# Shaping a nanobody against a bacterial HAD hydrolase

The target is a bacterial HAD-superfamily hydrolase of subfamily IA, variant 1. Its site comprises two helical stretches and their adjoining loops.

Target sequence: MAKAVLFDLDGTLLDRDTSIKQFVAAQYDRLITHLNHISKANYISRFIELDCHGHVWKDKVYRELVAEFEIREVSWQALLQDYETQFQGHCVPFPFLVEMLTRLKQQGYSLGIVSNGLGTFQTRAIEGLGIQDYFEVILISEIEQVRKPQAEIFHRAAKRLGVIAKNSVFIGDHPEADIMGAKNVEMKAIWKRSLHWQEAKGADAIIDELDEIPSILQQFESSC

Starting nanobody sequence: EVQLVESGGGLVKPGGSLRLSCAASGFTFSNYDMAWFRQAPGKEREFVSAISSGGRIVYADSVKGRFTISRDNAKNSLYLQMNSLRAEDTAVYYCAAYLFTLYYIGLPYWGQGTLVTVSS

The predicted pose of the binder on its target:
């Protein structure tokens, strides 16, 4: 009987690909008088390539952009700080996010977030989506000093929600960090399909849209 | 208290002209980069034109040759002269201000917007 639902943030609740593209486009436009030797398309595409779907630290991304594009009137440190403070305003949710969370709270589930990332940055992204009040616990790997798929972060999240892992459902997009990690601690796992991965072995259900989640959770309860 | 107040919007026929103004207060205007953005119904806000504190000017391709940005530092004012207006120029136009140095990019300030409608 599942009493708790735990979510990944990036690629699950937050449409990170769209959010990054929107932010970088806005950054370019705000700085265009100093970046106009670079086409907008090239600035955006190169940032996205260097970012490598979030796997590259943004200080490295901006150091490379500044060097490669010969940006002389703004430093990589200023660009990095702009990213860290302004990305919050460009957080694009996946469709049905608030509707789905509202339904789960009405159905009596306890909700949590488990995110691999930097403490302040991930907190600002959650605030940018306006969804913090839905969640009883938020675990961010930098703050917790442990990360998905390590078993400890899943057990810690469940314990803070007052449940055990096998009575919890984890929803994420990463086949290894989210799905394999959750299954290794006996959580049920829902894979949100992503263009970045072909499959997520072991998932108990697969979704394309967030509004599919309430009925799947009811199906899980019927199977106990 | 920073304020950006746009004015000069209105209804105009295709091929007509309008001049937008943005009165700024609460900051040292001459140190700021200034810009115009616009947002049509159902669309994302898009860049129109910018003028840096040093006088460098940039235009979006869609308005180049038809719009002229200028600033008057003595009057703390930003202007956009819009000529040869087309229906696709219909939007709310926003004034924006940015403080910017080599090591610092400040929070942007935005005005409330002024509506420009281009129609027969």
């Amino acid at each position: 009987m599942a009493k708790a639902v735990l979510f990944d943030l990036d690629g699950t609740l937050l449409d990170r690909d769209t959010s990054i593209k929107q932010f970088v486009a806005a950054q370019y436009d705000r700085l265009i008088t100093h970046l106009n030797h670079i086409s907008k398309a090239n600035y955006i595409s190169r940032f996205i390539e260097l970012d490598c779907h979030g796997h590259v630290w943004k200080d490295k991304v901006y150091r490379e952009l500044v060097a490669e594009f010969e940006i002389r009137e703004v430093s990589w440190q200023a660009l990095l700080q702009d990213y860290e403070t302004q990305f919050q305003g460009h957080c694009v949710p996946f469709p049905f996010l608030v509707e789905m969370l509202t339904r789960l709270k009405q159905q009596g589930y306890s909700l949590g977030i488990v995110s691999n990332g930097l403490g302040t940055f991930q907190t600002r992204a959650i605030e940018g989506l306006g969804i913090q009040d839905y969640f009883e616990v938020i675990l961010i790997s930098e703050i917790e000093q442990v990360r998905k798929p390590q078993a400890e972060i899943f057990h810690r999240a469940a314990k803070r929600l007052g449940v055990i892992a096998k009575n919890s459902v984890f929803i994420g997009d990463h086949p290894e960090a989210d799905i394999m990690g959750a299954k290794n601690v006996e959580m049920k796992a829902i894979w949100k399909r992503s263009l970045h991965w072909q499959e997520a072995k072991g998932a108990d259900a697969i979704i394309d849209e967030l509004d599919e989640i309430p009925s799947i959770l009811q199906q899980f309860e019927s199977s106990c | 208290e920073v304020q950006l107040v746009e004015s000069g919007g209105g209804l105009v026929k295709p091929g007509g002209s309008l001049r937008l103004s943005c009165a700024a207060s609460g900051f040292t205007f001459s140190n700021y980069d200034m810009a115009w953005f616009r947002q049509a119904p159902g669309k994302e806000r898009e860049f129109v034109s910018a003028i840096s504190s040093g006088g460098r000017i940039v235009y979006a391709d869609s308005v180049k040759g038809r719009f002229t940005i200028s600033r008057d530092n003595a009057k703390n004012s930003l202007y956009l002269q819009m000529n040869s207006l087309r229906a696709e120029d219909t939007a709310v136009y926003y004034c924006a201000a940015y403080l910017f140095t080599l090591y610092y990019i400040g929070l942007p300030y935005w005005g409330q917007g002024t509506l420009v409608t281009v129609s027969s």

Numbering runs sequentially along each chain. Every structure and outcome here reflects a computed view of the interface, not a laboratory measurement. Each round makes replacements in the best design so far, called the template, and is judged against it.

## CDR2 and its CDR3 partners

Which way does affinity shift with threonine in place of Arg56 and isoleucine in place of Tyr103?

Downward, by prediction. In the template, Arg56 of CDR2 rests on target Thr33, hydrogen-bonds to its backbone and forms a salt bridge with target Glu73. Tyr103 of CDR3 lies against target Ser75. The shorter replacements may not reach these partners, but the variant cannot be placed reliably, and neither can be blamed alone.

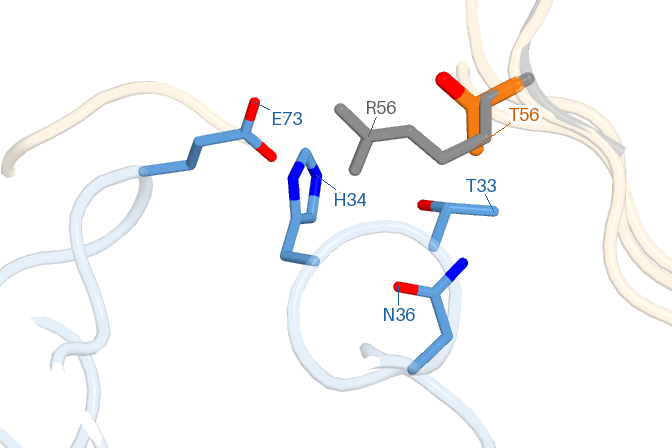
Threonine in place of Arg56 near target Thr33, His34, Asn36 and Glu73, with the old side chain gray, the new one orange and target residues blue. In every panel, a dashed line is a polar contact in that particular model; the text counts only contacts that most of the models share.

Is proline in place of Phe100, with asparagine in place of Tyr103, an improvement or a regression?

A predicted regression. The template's Phe100 sits against target Leu31 and His34, and its Tyr103 against target Ser75. Both aromatic rings disappear, and proline may also bend CDR3, though the variant's arrangement is too uncertain to show this.

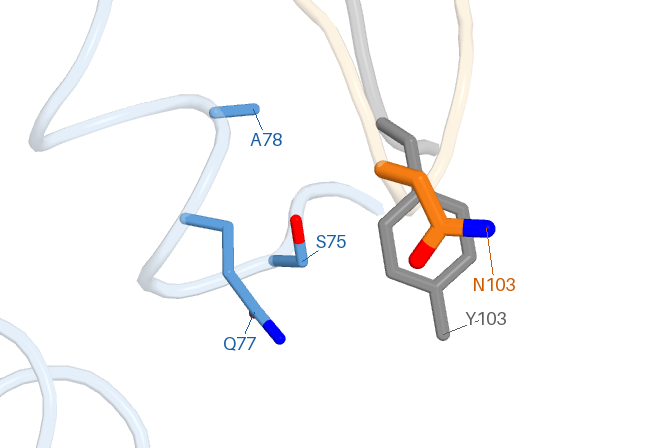
Asparagine in place of Tyr103, near target Ser75, Gln77 and Ala78.

True or false: glutamine in place of Arg56 strengthens binding?

False; predicted binding gets weaker. This lone replacement shows that position 56 matters. Glutamine can still donate hydrogen bonds, but it is neutral and shorter than arginine. No dependable pose emerges, so a need for reach or positive charge near target Thr33 is an inference.

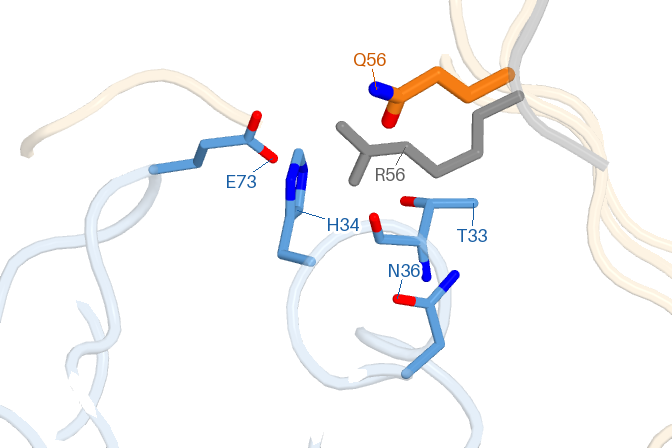
Glutamine in place of Arg56, near target Thr33, His34, Asn36 and Glu73.

Up, down or flat: binding with serine in place of Ala50 and phenylalanine in place of Arg56?

Down, as modelled, and the starting design remains the template. Its Ala50 only grazes target Ile32 and Thr33. The new contacts are unresolved, but a phenylalanine side chain offers neither a charge nor a hydrogen bond to the backbone of target Thr33, which plausibly contributes.

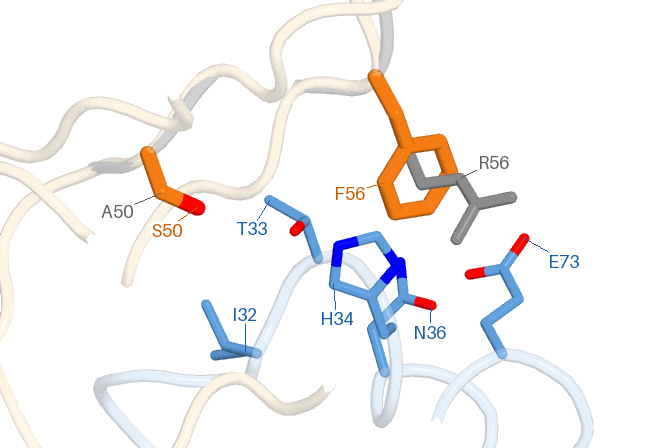
Phenylalanine in place of Arg56 and serine in place of Ala50, overlaid on the earlier pose near target Ile32, Thr33 and Glu73.

True or false: lysine in place of Arg56 and phenylalanine in place of Tyr98 would cost some binding?

False; the design is predicted to gain binding and becomes the template. Lys56 keeps the hydrogen bond to the backbone of target Thr33 and adds one to target Asn36, while the salt bridge to target Glu73 goes. Phe98 leans on target Arg30 as tyrosine does. The salt bridge and the hydroxyl thus look dispensable, although either replacement could supply the gain.

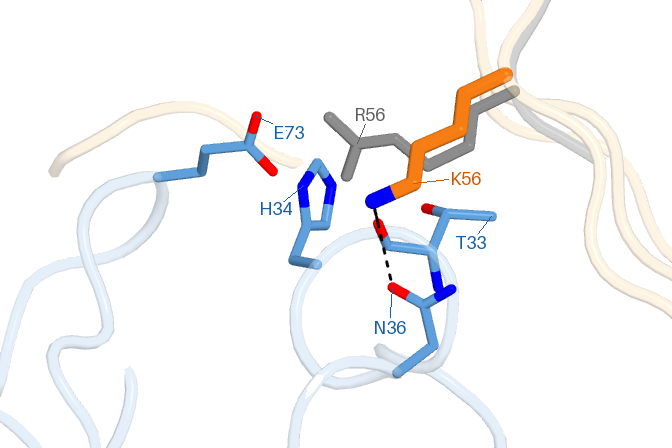
Lysine in place of Arg56, near target Thr33, His34, Asn36 and Glu73.

## CDR3 along the target's helices and loop

Which way does affinity move with glycine in place of Leu99 and arginine in place of Leu102?

Neither way; predicted affinity is about the same, and the template stays. Binder position 99 has no lasting contact in either form. Arg102 gives up leucine's packing against target Val74 but hydrogen-bonds to the backbone of target Arg72, and its own backbone stays bonded to target Ser75. Binder Phe100 meanwhile trades target Arg30 for Val74. These exchanges may cancel.

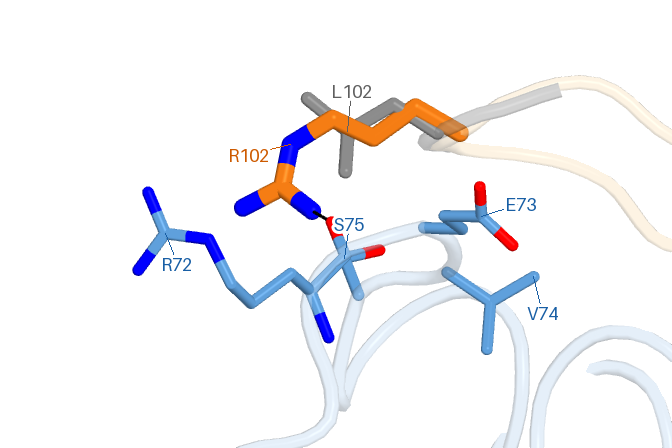
Arginine in place of Leu102, near target Arg72, Glu73, Val74 and Ser75.

Does tyrosine in place of Ile105, with glutamate in place of Pro108, bring an improvement or a regression?

A large predicted regression. The template's Ile105 nestles among target Leu31, Ala78, Leu79 and Asp82, with its backbone hydrogen-bonded to target Gln81. Its Pro108 rests on target Arg30. Tyrosine may be too bulky for the space between the helices, but with paired replacements and no trustworthy pose, the cause stays open.

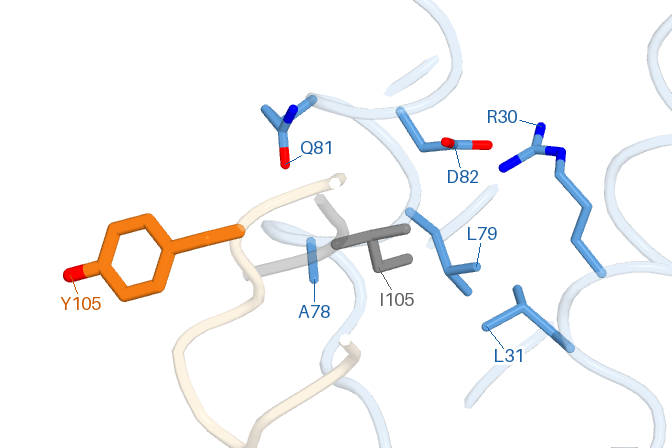
Tyrosine in place of Ile105, overlaid on the earlier pose near target Leu31, Ala78, Leu79 and Asp82.

True or false: threonine in place of Ser52 and tyrosine in place of Phe100 strengthen binding?

False; computed binding is far weaker. Binder Ser52 lies against target Thr33, and Phe100 against target Arg30, Leu31 and His34. Adding just a methyl group and a hydroxyl leaves the complex without a convincing arrangement, suggesting that at least one of these spots has little room to spare.

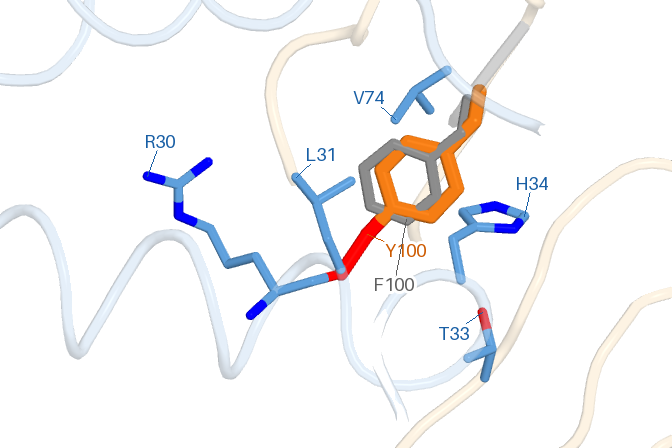
Tyrosine in place of Phe100, near target Arg30, Leu31 and His34.

Does binding go up, go down or stay flat with asparagine in place of Phe100 and glutamate in place of Thr101?

Sharply down, by prediction. Small, polar asparagine is probably a poor substitute for a ring covering target Leu31. Binder Thr101 only brushes target Glu73 and Val74, but glutamate there could bring like charges together. Both ideas are tentative, since the variant's placement is uncertain.

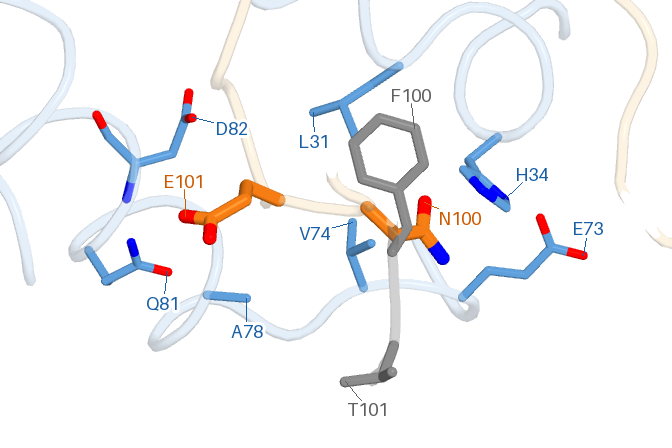
Asparagine in place of Phe100 and glutamate in place of Thr101, overlaid on the earlier pose near target Leu31, His34, Glu73 and Val74.

## Hydrogen bonds across the three CDRs

True or false: arginine in place of Lys56 and glutamate in place of Tyr104 would cost some binding?

True; some predicted binding is lost. Arg56 regains its packing against target Thr33 and its salt bridge with target Glu73, but drops the bond to target Asn36. Binder Tyr104 skims target Ala78 and Gln81, whereas glutamate skims only Ala78, and binder Pro108 gains contact with target Gln86. The result fits a preference for lysine at 56, but a new negative charge near the acidic helix could also explain it.

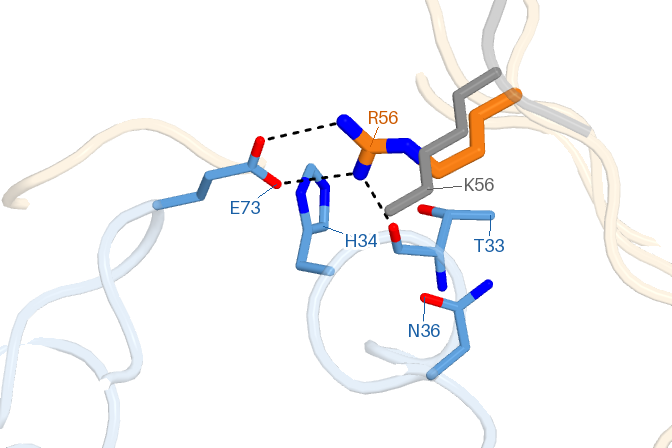
Arginine in place of Lys56, near target Thr33, His34, Asn36 and Glu73.

In which direction does proline in place of Leu102 shift affinity?

Downward; affinity is expected to drop. The backbone hydrogen bonds to target Ser75 survive, but leucine's packing against target Val74 and Ser75 vanishes. Binder Phe100 also leaves target Arg30, and binder Tyr103 leaves target Ser75. Those backbone bonds apparently work best with side-chain packing around them.

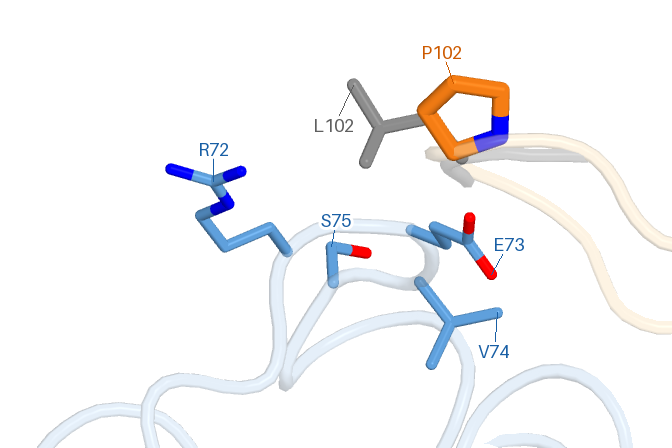
Proline in place of Leu102, near target Arg72, Glu73, Val74 and Ser75.

Is leucine in place of Asp33 an improvement or a regression over the template?

A large regression, as computed. Asp33 of CDR1 hydrogen-bonds to target Thr33 and His34. Leucine has a similar branched shape but no side-chain oxygens to accept those bonds. The variant finds no reliable fit, which suggests that this polar contact helps anchor the nanobody.

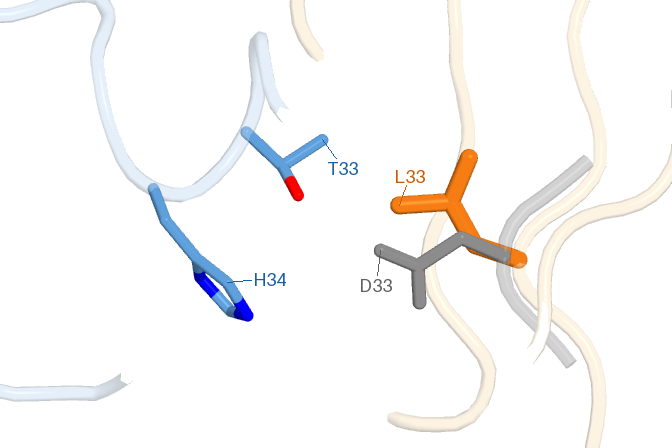
Leucine in place of the binder's Asp33, near target Thr33 and His34.

## CDR3 between the two helical stretches

True or false: valine in place of Ile105 and glutamate in place of Leu107 strengthen binding?

True; predicted binding improves, and both replacements enter the template. The smaller Val105 lets go of target Leu31 and Leu79 but keeps Ala78, Asp82 and the backbone hydrogen bond to Gln81. Where binder Leu107 hardly reaches target Gln86, glutamate forms a hydrogen bond, a natural pairing of carboxylate and amide. Binder Tyr104 and Pro108 also settle against target Gln81 and Gln86, respectively. CDR3 may sit better along this helix, though the round does not separate the replacements.

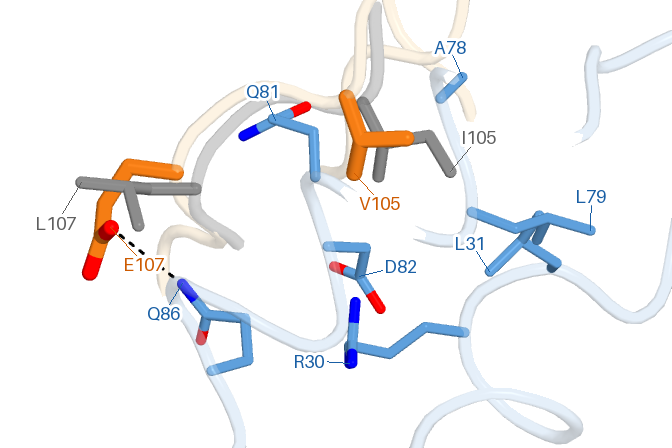
Valine in place of Ile105 and glutamate in place of Leu107, near target Leu31, Ala78, Gln81, Asp82 and Gln86.

Up, down or flat: binding with tyrosine in place of Asp33 and proline in place of Val105?

Far down, in the prediction, so the template stands. Bulky tyrosine is unlikely to reproduce aspartate's bonds to target Thr33 and His34. Proline constrains the backbone where Val105 hydrogen-bonds to target Gln81. Either could be responsible, and no credible pose is available to decide.

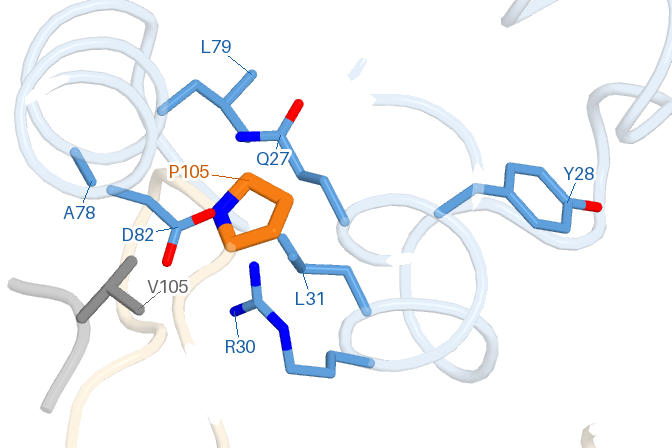
Proline in place of Val105, overlaid on the earlier pose near target Leu31, Ala78, Leu79 and Asp82.

True or false: isoleucine in place of Phe100 would cost some binding?

False; modelled binding increases, and this lone replacement is carried forward. Ile100 keeps contact with target Leu31 and His34 while giving up Arg30, and binder Val105 now reaches target Leu31 too. A compact hydrophobic side chain may let both binder residues close around that leucine more snugly than a ring allows.

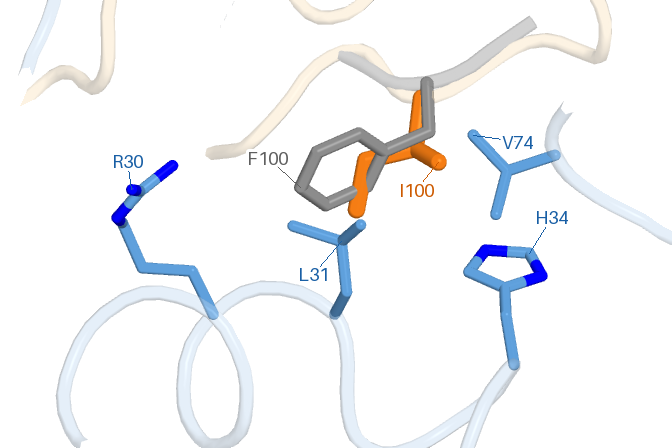
Isoleucine in place of Phe100, near target Arg30, Leu31, His34 and Val74.

## The whole interface

The best design of the series carries Lys56, Phe98, Ile100, Val105 and Glu107, and is predicted to bind far better than the start.

Its sequence: EVQLVESGGGLVKPGGSLRLSCAASGFTFSNYDMAWFRQAPGKEREFVSAISSGGKIVYADSVKGRFTISRDNAKNSLYLQMNSLRAEDTAVYYCAAFLITLYYVGEPYWGQGTLVTVSS

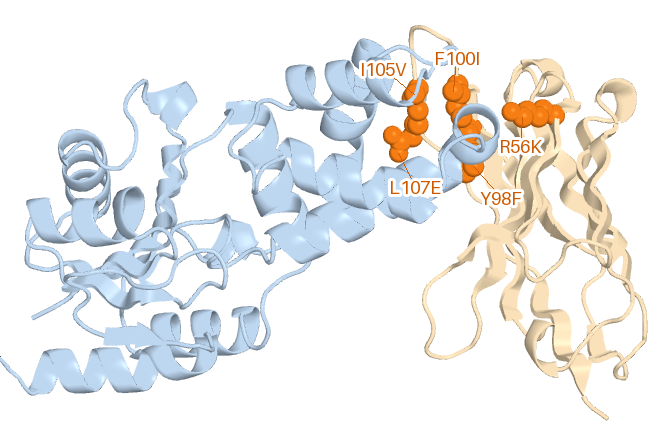
The final complex, with the target pale blue, the binder pale orange and side chains that differ from the start as orange spheres.

Around target Thr33, His34 and Asn36, the predictions favor polar partners: aspartate at binder position 33 and a long, positive side chain at 56, probably lysine. Binder Phe37, Phe47, Ser52 and Val58 supply packing along the same stretch, though none is tested alone.

In CDR3, they favor compact hydrophobic residues around target Leu31, most clearly isoleucine at 100, with valine at 105. Position 102 appears to need backbone bonds to target Ser75 and a side chain that packs there, as leucine and arginine both do. Binder Phe98 against target Arg30 and binder Glu107 bonded to target Gln86 complete the pattern, although their support, like that for Val105, comes from paired replacements.

The predictions argue most directly against leucine at binder position 33, glutamine at 56 and proline at 102. Paired rounds also caution against other neutral residues at 56, tyrosine at 33, polar residues or proline at 100, and tyrosine or proline at 105.